# Shaping a minibinder against an AlpA family phage regulatory protein

Our target is an AlpA family phage regulatory protein.

Target sequence: MSEKQSRLLDLKAVELKTSLPKSTIYDWIRTGYFPPSILFGEGKRKIARWLESDIDCWIEKHRMAS

Starting binder: HQQQEQEEEDQFEIMIATALMYLENGEFPMGLSQLKAIVEIAKNSKNKNIRRRHKRLKRLFKRYKRIAKKAAAKGGGAAAAAQ

The predicted pose of the binder on its target:
Amino acid sequence: MSEKQSRLLDLKAVELKTSLPKSTIYDWIRTGYFPPSILFGEGKRKIARWLESDIDCWIEKHRMAS
Amino acid sequence: HQQQEQEEEDQFEIMIATALMYLENGEFPMGLSQLKAIVEIAKNSKNKNIRRRHKRLKRLFKRYKRIAKKAAAKGGGAAAAAQ
């Protein structure tokens, strides 16, 4: 099955998938170039994750523009 | 540093980057909401590297809150009346 339902990626998985260093990921999120993280959880126990589909979409977008 | 602490610091940097993206793009309600959450996380964190950033982040939150208020006043009648 090629669909990836509810698959969340942490920073390490995003680094591996994109081959981008974490400092580049931070900078590019800030400028709006890279997909922002999503906050999950409540109160002081929030965590930041990405939907893998959002990362895949970003990669495809830049593959096509190159 | 423990591996768990590094993961917490990386999480914190991602959250900051996201909040700043909204704030620098002029999306003040979203950015302030996220930055407020970040300030609370820093205030309550057992990670000393995160907790020591609390006061600077709180000042940043107050600064953007003031900027957002000025932006609303400058565009004020139209923005308030429209939406």
């Amino acid at each position: 099955m090629s669909e990836k339902q509810s698959r969340l990626l942490d920073l390490k998985a995003v680094e591996l998938k994109t081959s981008l260093p974490k400092s580049t990921i931070y900078d590019w999120i800030r400028t709006g170039y890279f997909p922002p993280s999503i906050l999950f959880g409540e109160g002081k126990r929030k965590i930041a994750r990405w939907l893998e589909s959002d990362i895949d979409c970003w990669i495809e977008k830049h593959r096509m523009a190159s | 540093h423990q591996q768990q602490e590094q993961e917490e610091e990386d999480q914190f940097e991602i959250m900051i980057a996201t909040a700043l993206m909204y704030l620098e793009n002029g999306e003040f309600p979203m950015g302030l909401s996220q930055l407020k959450a970040i300030v609370e996380i820093a205030k309550n964190s057992k990670n000393k590297n995160i907790r020591r950033r609390h006061k600077r982040l709180k000042r940043l939150f107050k600064r953007y809150k003031r900027i957002a208020k000025k932006a609303a006043a400058k565009g004020g009648g139209a923005a308030a009346a429209a939406q």

Every structure and binding outcome here is computed, not measured.

## The face around the target's Y26 and R30

We begin with A17→L/M21→A. The binder's A17 rests on the target's Y26 and I29, and its M21 on I29, R30 and P36. The calculation strongly disfavors the pair and finds no reliable pose. Perhaps leucine crowds one spot while alanine empties the other.

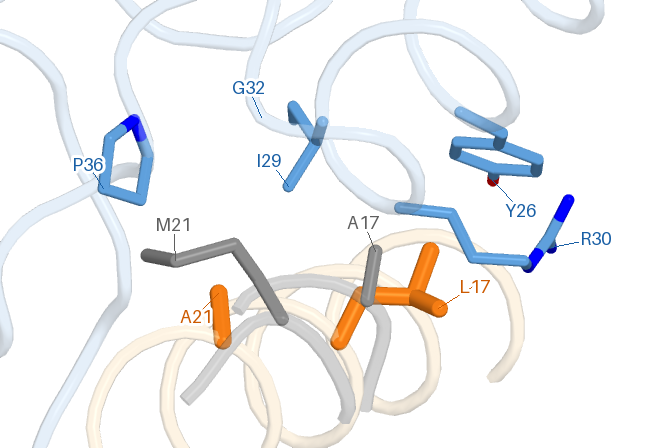
A17→L/M21→A near target Y26, I29, R30 and P36, with old side chains gray, new ones orange and target residues blue. Dashes in these pictures mark polar contacts in a single prediction; the text follows the consensus of the predictions, so the two can differ.

Now take L20→P/E24→I. Both original residues touch the target's R30, with E24 forming a salt bridge. This design ranks lower. Neither replacement keeps a steady contact, and proline probably distorts the binder's first helix too.

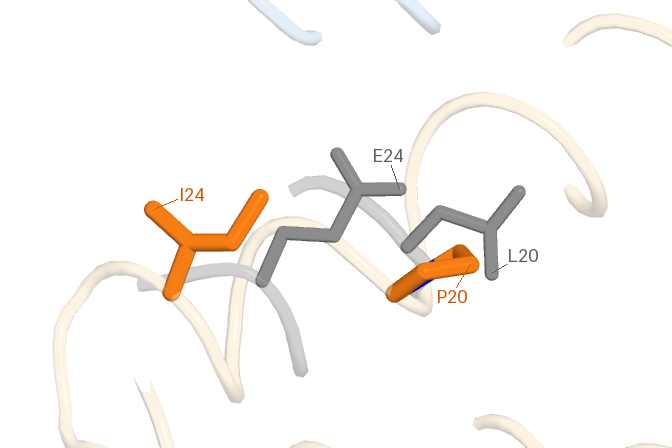
L20→P/E24→I, with the old binder laid onto the new pose.

Next is Q11→D/I14→A. Q11 hydrogen-bonds to the backbone of target A48, and I14 lies against target L11, Y26, A48 and W50. The step is predicted to be highly beneficial and becomes the running best. D11 gains a salt bridge to target R49, while A14 keeps Y26 and W50 and makes a backbone hydrogen bond to target S37. The smaller side chain may let the helix settle closer, though the new charge could matter as much.

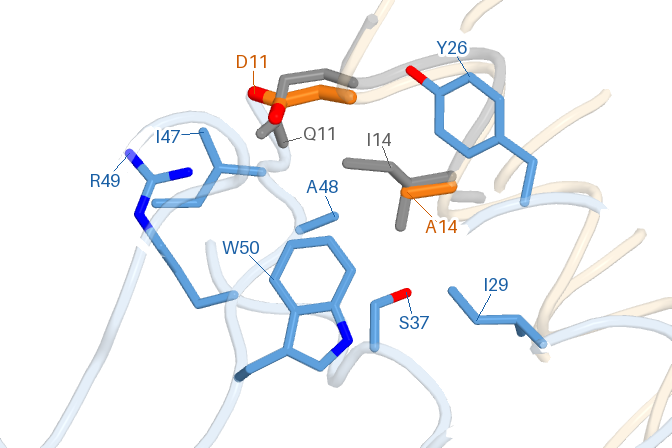
Q11→D/I14→A among target Y26, S37, A48, R49 and W50.

From there we try A14→L/M21→D/A37→W. A14 sits on target Y26 and W50, M21 on the I29 patch, and A37, in the binder's second helix, on target K46. By the model, binding is much less likely. No convincing complex forms, plausibly because of added bulk or a charge against a nonpolar surface.

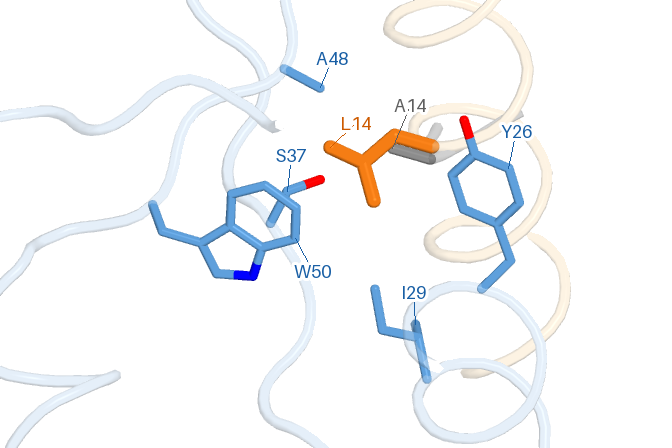
A14→L beside target Y26, S37 and W50.

What about D10→H/T18→I? The binder's D10 touches target L11 and pairs with K22, while its T18 touches target P36 and hydrogen-bonds to S37. The result ranks far lower, with no dependable pose. Isoleucine lacks threonine's hydroxyl and histidine lacks the negative charge, so both polar anchors may be gone.

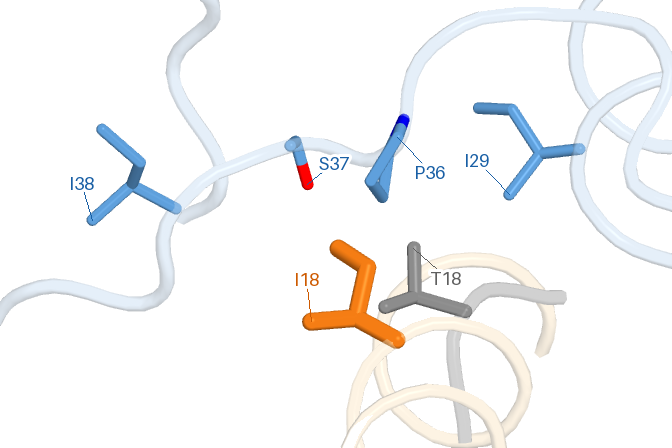
T18→I near target I29, P36, S37 and I38.

## The target's strands and neighboring helices

In M15→F/H54→Y, M15 starts against target L39, K46 and I47, while H54, in the third helix, has no steady partner. These mutations are predicted to be strongly deleterious. F15 keeps those neighbors and adds A48, although binder A37 loses target K46. The contacts hardly explain so large a drop.

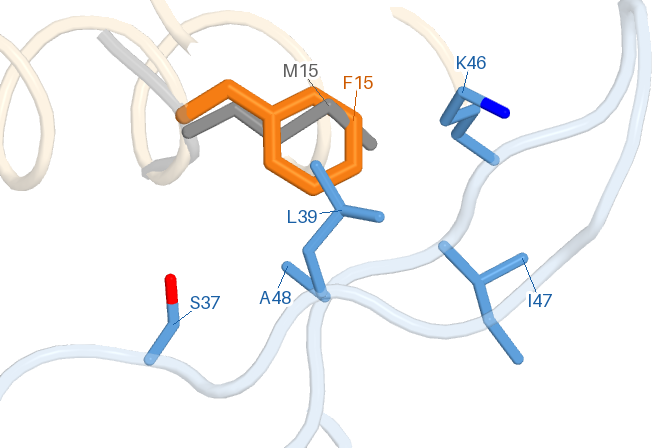
M15→F beside target L39, K46, I47 and A48.

D10→E/Y22→M lengthens the acid paired with target K22 and replaces a tyrosine that grazes target P36. The calculation heavily disfavors it and cannot place the binder with confidence. Since the charge survives, reach may matter at position 10, or Y22 may support the binder's fold.

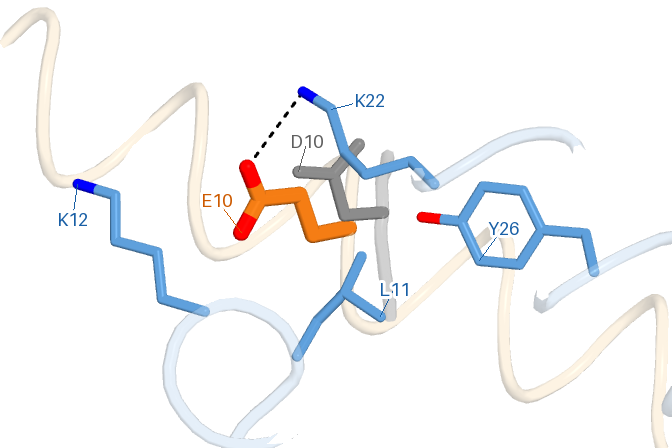
D10→E near target L11, K22 and Y26.

With M21→L/A37→G, we change the residues resting on the target's I29 patch and K46, respectively. This ranks much lower. L21 holds target R30 and P36 but misses I29, G37 loses contact, and A14's hydrogen bond to target S37 disappears. Methionine's reach may be needed, and glycine may loosen the second helix.

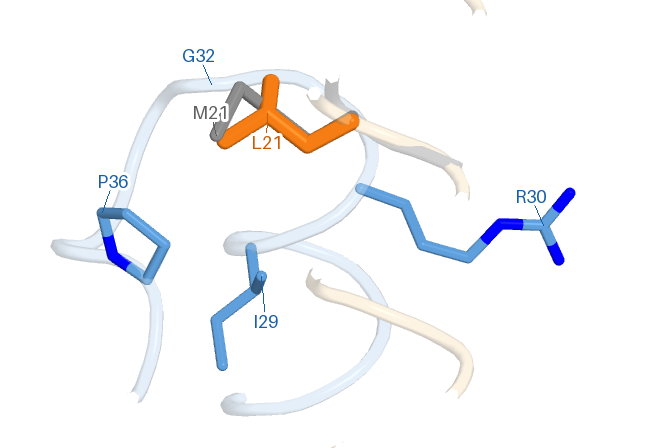
M21→L beside target I29, R30 and P36.

Consider M30→K/K46→D, in the binder's second helix and a loop. Neither original residue steadily touches the target. The calculation favors this step, so we carry it forward as the running best. The replacements make no steady contact either, but binder I41 now meets target K44. The benefit may be indirect; the contacts leave its cause unclear.

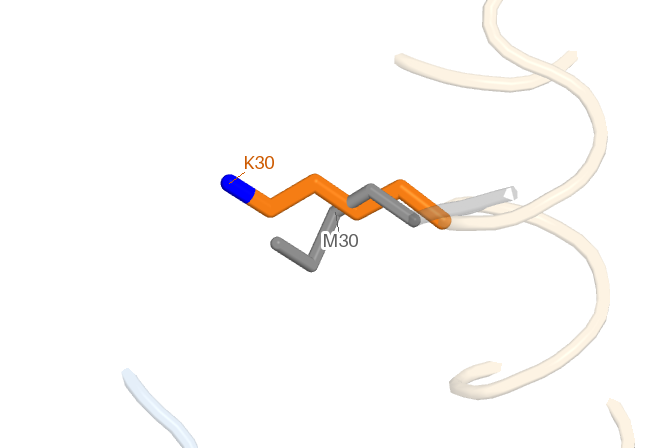
M30→K, with no target residue close enough to draw.

Then comes A17→Y/Q34→V, where A17 touches target Y26 and I29, and Q34 touches target L39. The model finds this design far less likely to bind. Yet those contacts persist, and Y17 adds target R30. Crowding is possible, but nothing in the contacts establishes it.

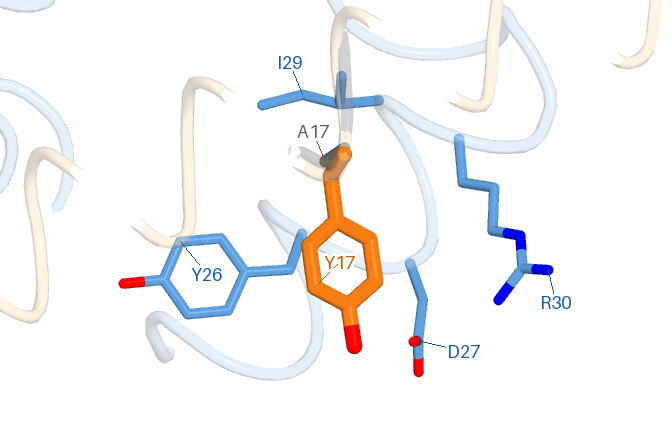
A17→Y near target Y26, I29 and R30.

D11→Y/E24→D/A37→W alters the binder's salt bridges to target R49 and R30, along with its contact with target K46. It ranks far below the running best, and no trustworthy pose emerges. Removing one acid and shortening another could break both bridges, and tryptophan may not fit.

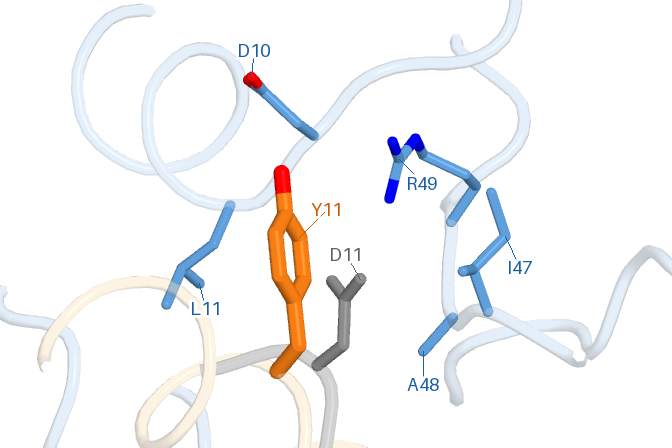
D11→Y beside target L11, I47, A48 and R49.

Now for M15→E/A17→Q/E40→Y. M15 lies on target L39 and K46 through A48, A17 lies on target Y26 and I29, and E40 has no regular contact. The predicted effect is severely deleterious, leaving the pose uncertain. Burying a charge or a larger polar group on these mostly nonpolar patches is probably costly.

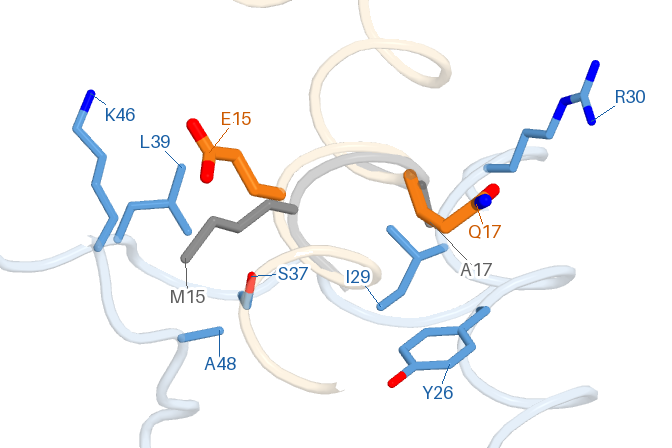
M15→E/A17→Q among target Y26, I29, L39 and A48.

## Around the target's W50, S37 and L11

A14→I/I41→E restores isoleucine where alanine meets target Y26 and W50, and puts an acid where I41 meets target K44 and K46. The design ranks lower. I14 regains target L11 and A48, and E41 touches target R45, but M15 loses target I47 and A48. Bulk at 14 may displace its neighbor, though this step does not isolate it.

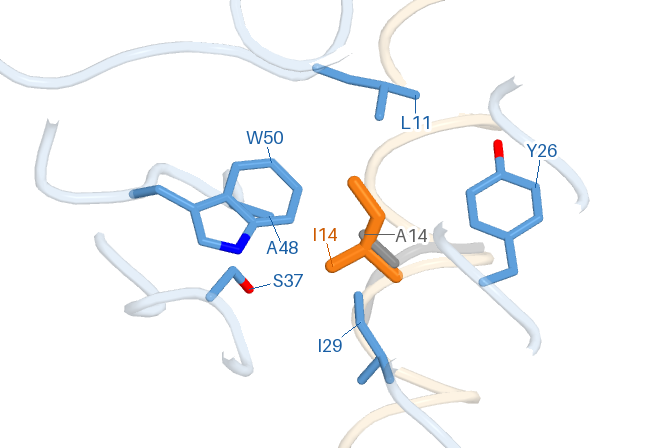
A14→I beside target L11, Y26, A48 and W50.

In A17→I/Q34→F, we revisit the alanine on target Y26 and I29 and the glutamine on target L39. The calculation disfavors the pair. I17 adds target R30 and F34 adds target S37 and I38, but A14's backbone hydrogen bond goes, and binder E7 and D11 approach the target's D10. The larger residues may shift the binder, bringing like charges together.

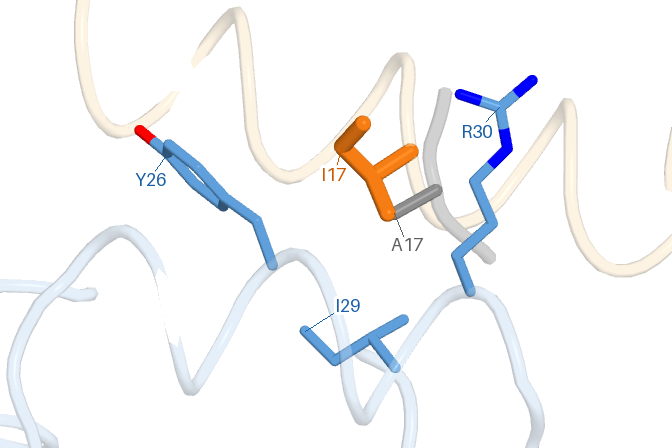
A17→I near target Y26, I29 and R30.

Q2→N/M15→A changes a residue with no steady contact and the methionine spanning target L39 and A48. Binding becomes less likely, by the model. N2 stays free, A15 only brushes target S37, L39 and A48, and D11 loses its contact with A48. Alanine probably leaves this site underfilled.

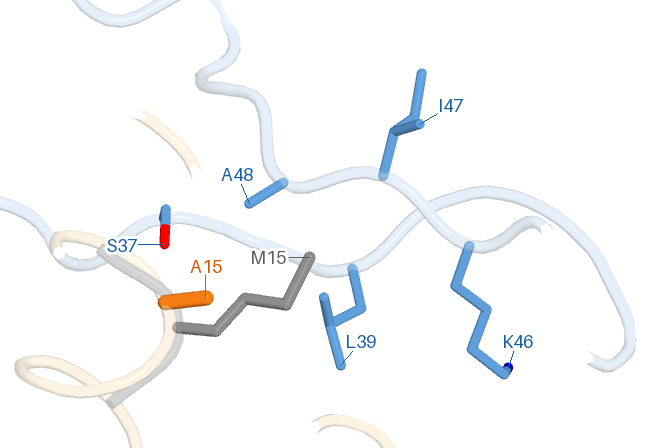
M15→A beside target S37, L39 and A48.

Take D10→V/D11→L, which replaces the acids paired with target K22 and R49. This ranks far lower, without a credible pose. Neither hydrocarbon side chain can form a salt bridge, which is a likely reason.

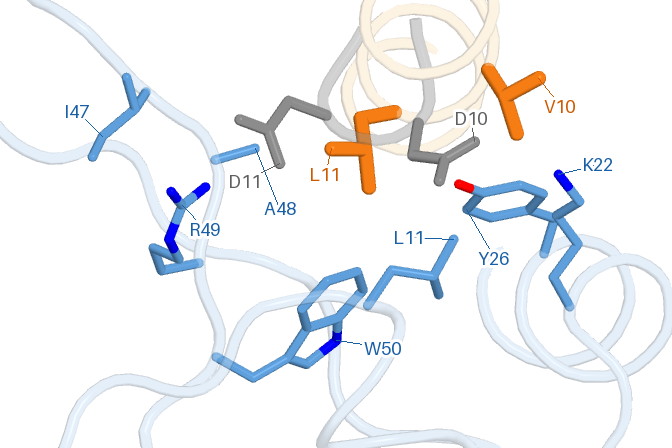
D10→V/D11→L among target L11, K22, A48 and R49.

And A14→W/A17→W? Both alanines touch target Y26, with W50 beside the first and I29 beside the second. The calculation sharply disfavors the change and settles on no clear arrangement. Presumably the helix lies too close to admit these rings.

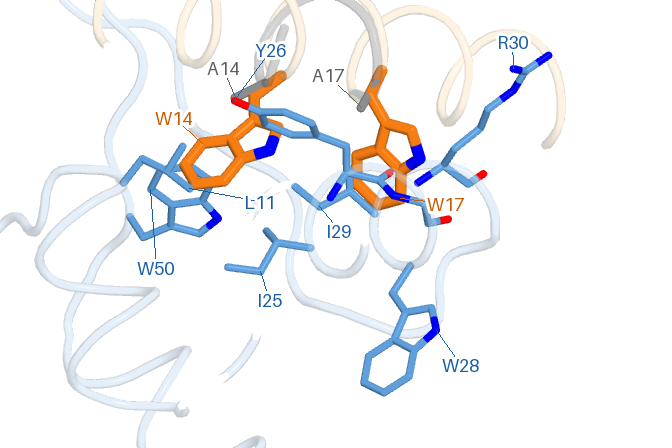
A14→W/A17→W laid onto the earlier design's pose, near target Y26, I29 and W50.

Next we have M15→N/E40→D/I41→T. M15 covers the target's strands, E40 has no steady partner, and I41 touches target K44 and K46. The step is predicted to be beneficial and becomes the running best. N15 keeps target L39 and A48 while hydrogen-bonding to S37 and the I47 backbone. D40 stays free and T41 makes only glancing contact. Binder D46 gains a salt bridge to target K44, while D11 loses its bridge to R49. Asparagine may suit the polar strand edges, but the three mutations share the credit.

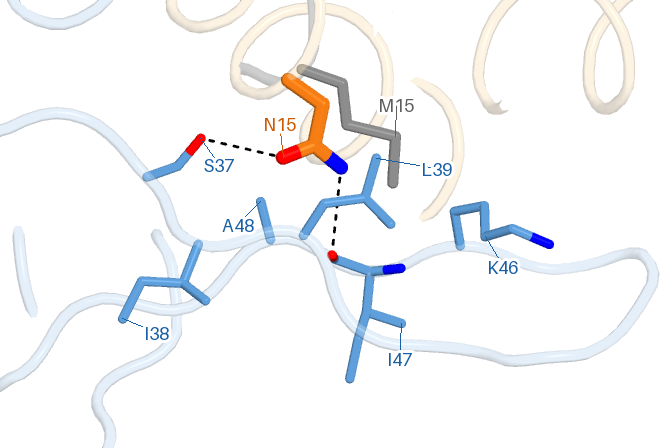
M15→N beside target S37, L39, I47 and A48.

D10→N/A37→L neutralizes the acid paired with target K22 and enlarges an alanine that skims target L39 and K46. The predicted effect is neutral, so the running best stands. N10 hydrogen-bonds to K22, L37 rests on L39, and D11 regains its bridge to target R49. A polar group of aspartate's size may suffice at 10, or the gains may offset a loss.

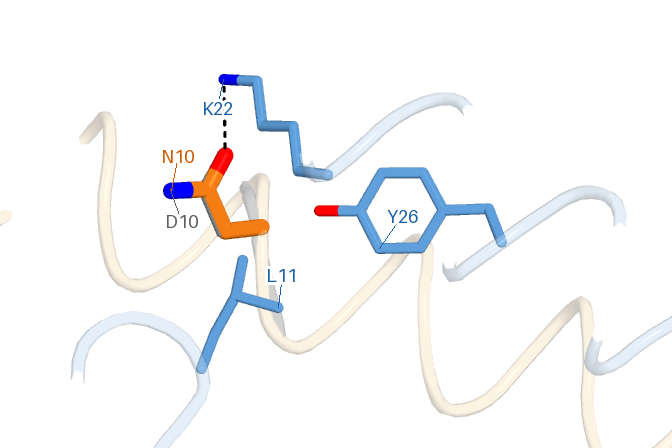
D10→N near target L11, K22 and Y26.

## The interface as a whole

The overall best design is: HQQQEQEEEDDFEANIATALMYLENGEFPKGLSQLKAIVDTAKNSDNKNIRRRHKRLKRLFKRYKRIAKKAAAKGGGAAAAAQ

It carries Q11→D/I14→A/M15→N/M30→K/E40→D/I41→T/K46→D and ranks far higher than the start, with a confidently predicted interface.

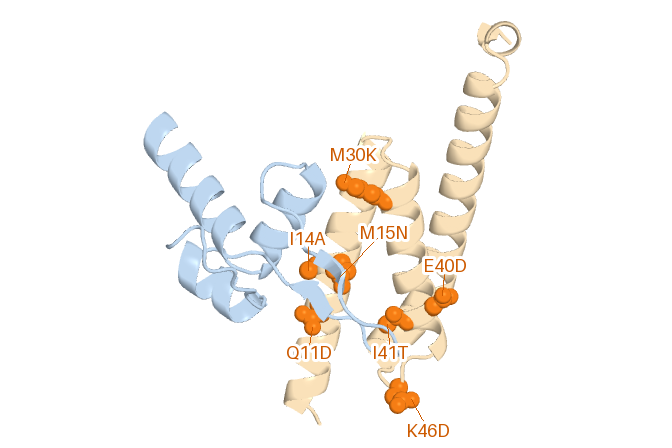
The final complex, with the target pale blue, the binder pale orange and side chains that differ from the start as orange spheres.

So what does this target want? Bearing in mind that mutations always come in groups here, the predictions favor a close-fitting first helix, with alanines at binder positions 14 and 17 against target Y26. They favor aspartate, or possibly asparagine, at 10 facing target K22, and aspartate at 11 beside target A48 and R49. Asparagine at 15 and threonine at 18 supply hydrogen bonds to target S37. Methionine at 21 covers target I29 and P36, while leucine at 20 and glutamate at 24 meet target R30. Beyond that helix, binder Q34 touches target L39, and binder D46 pairs with target K44.

The predictions argue against bulk at 14 or 17, hydrophobic replacements for the polar anchors, a shorter residue at 21, proline within the first helix, and alanine, phenylalanine or glutamate at 15.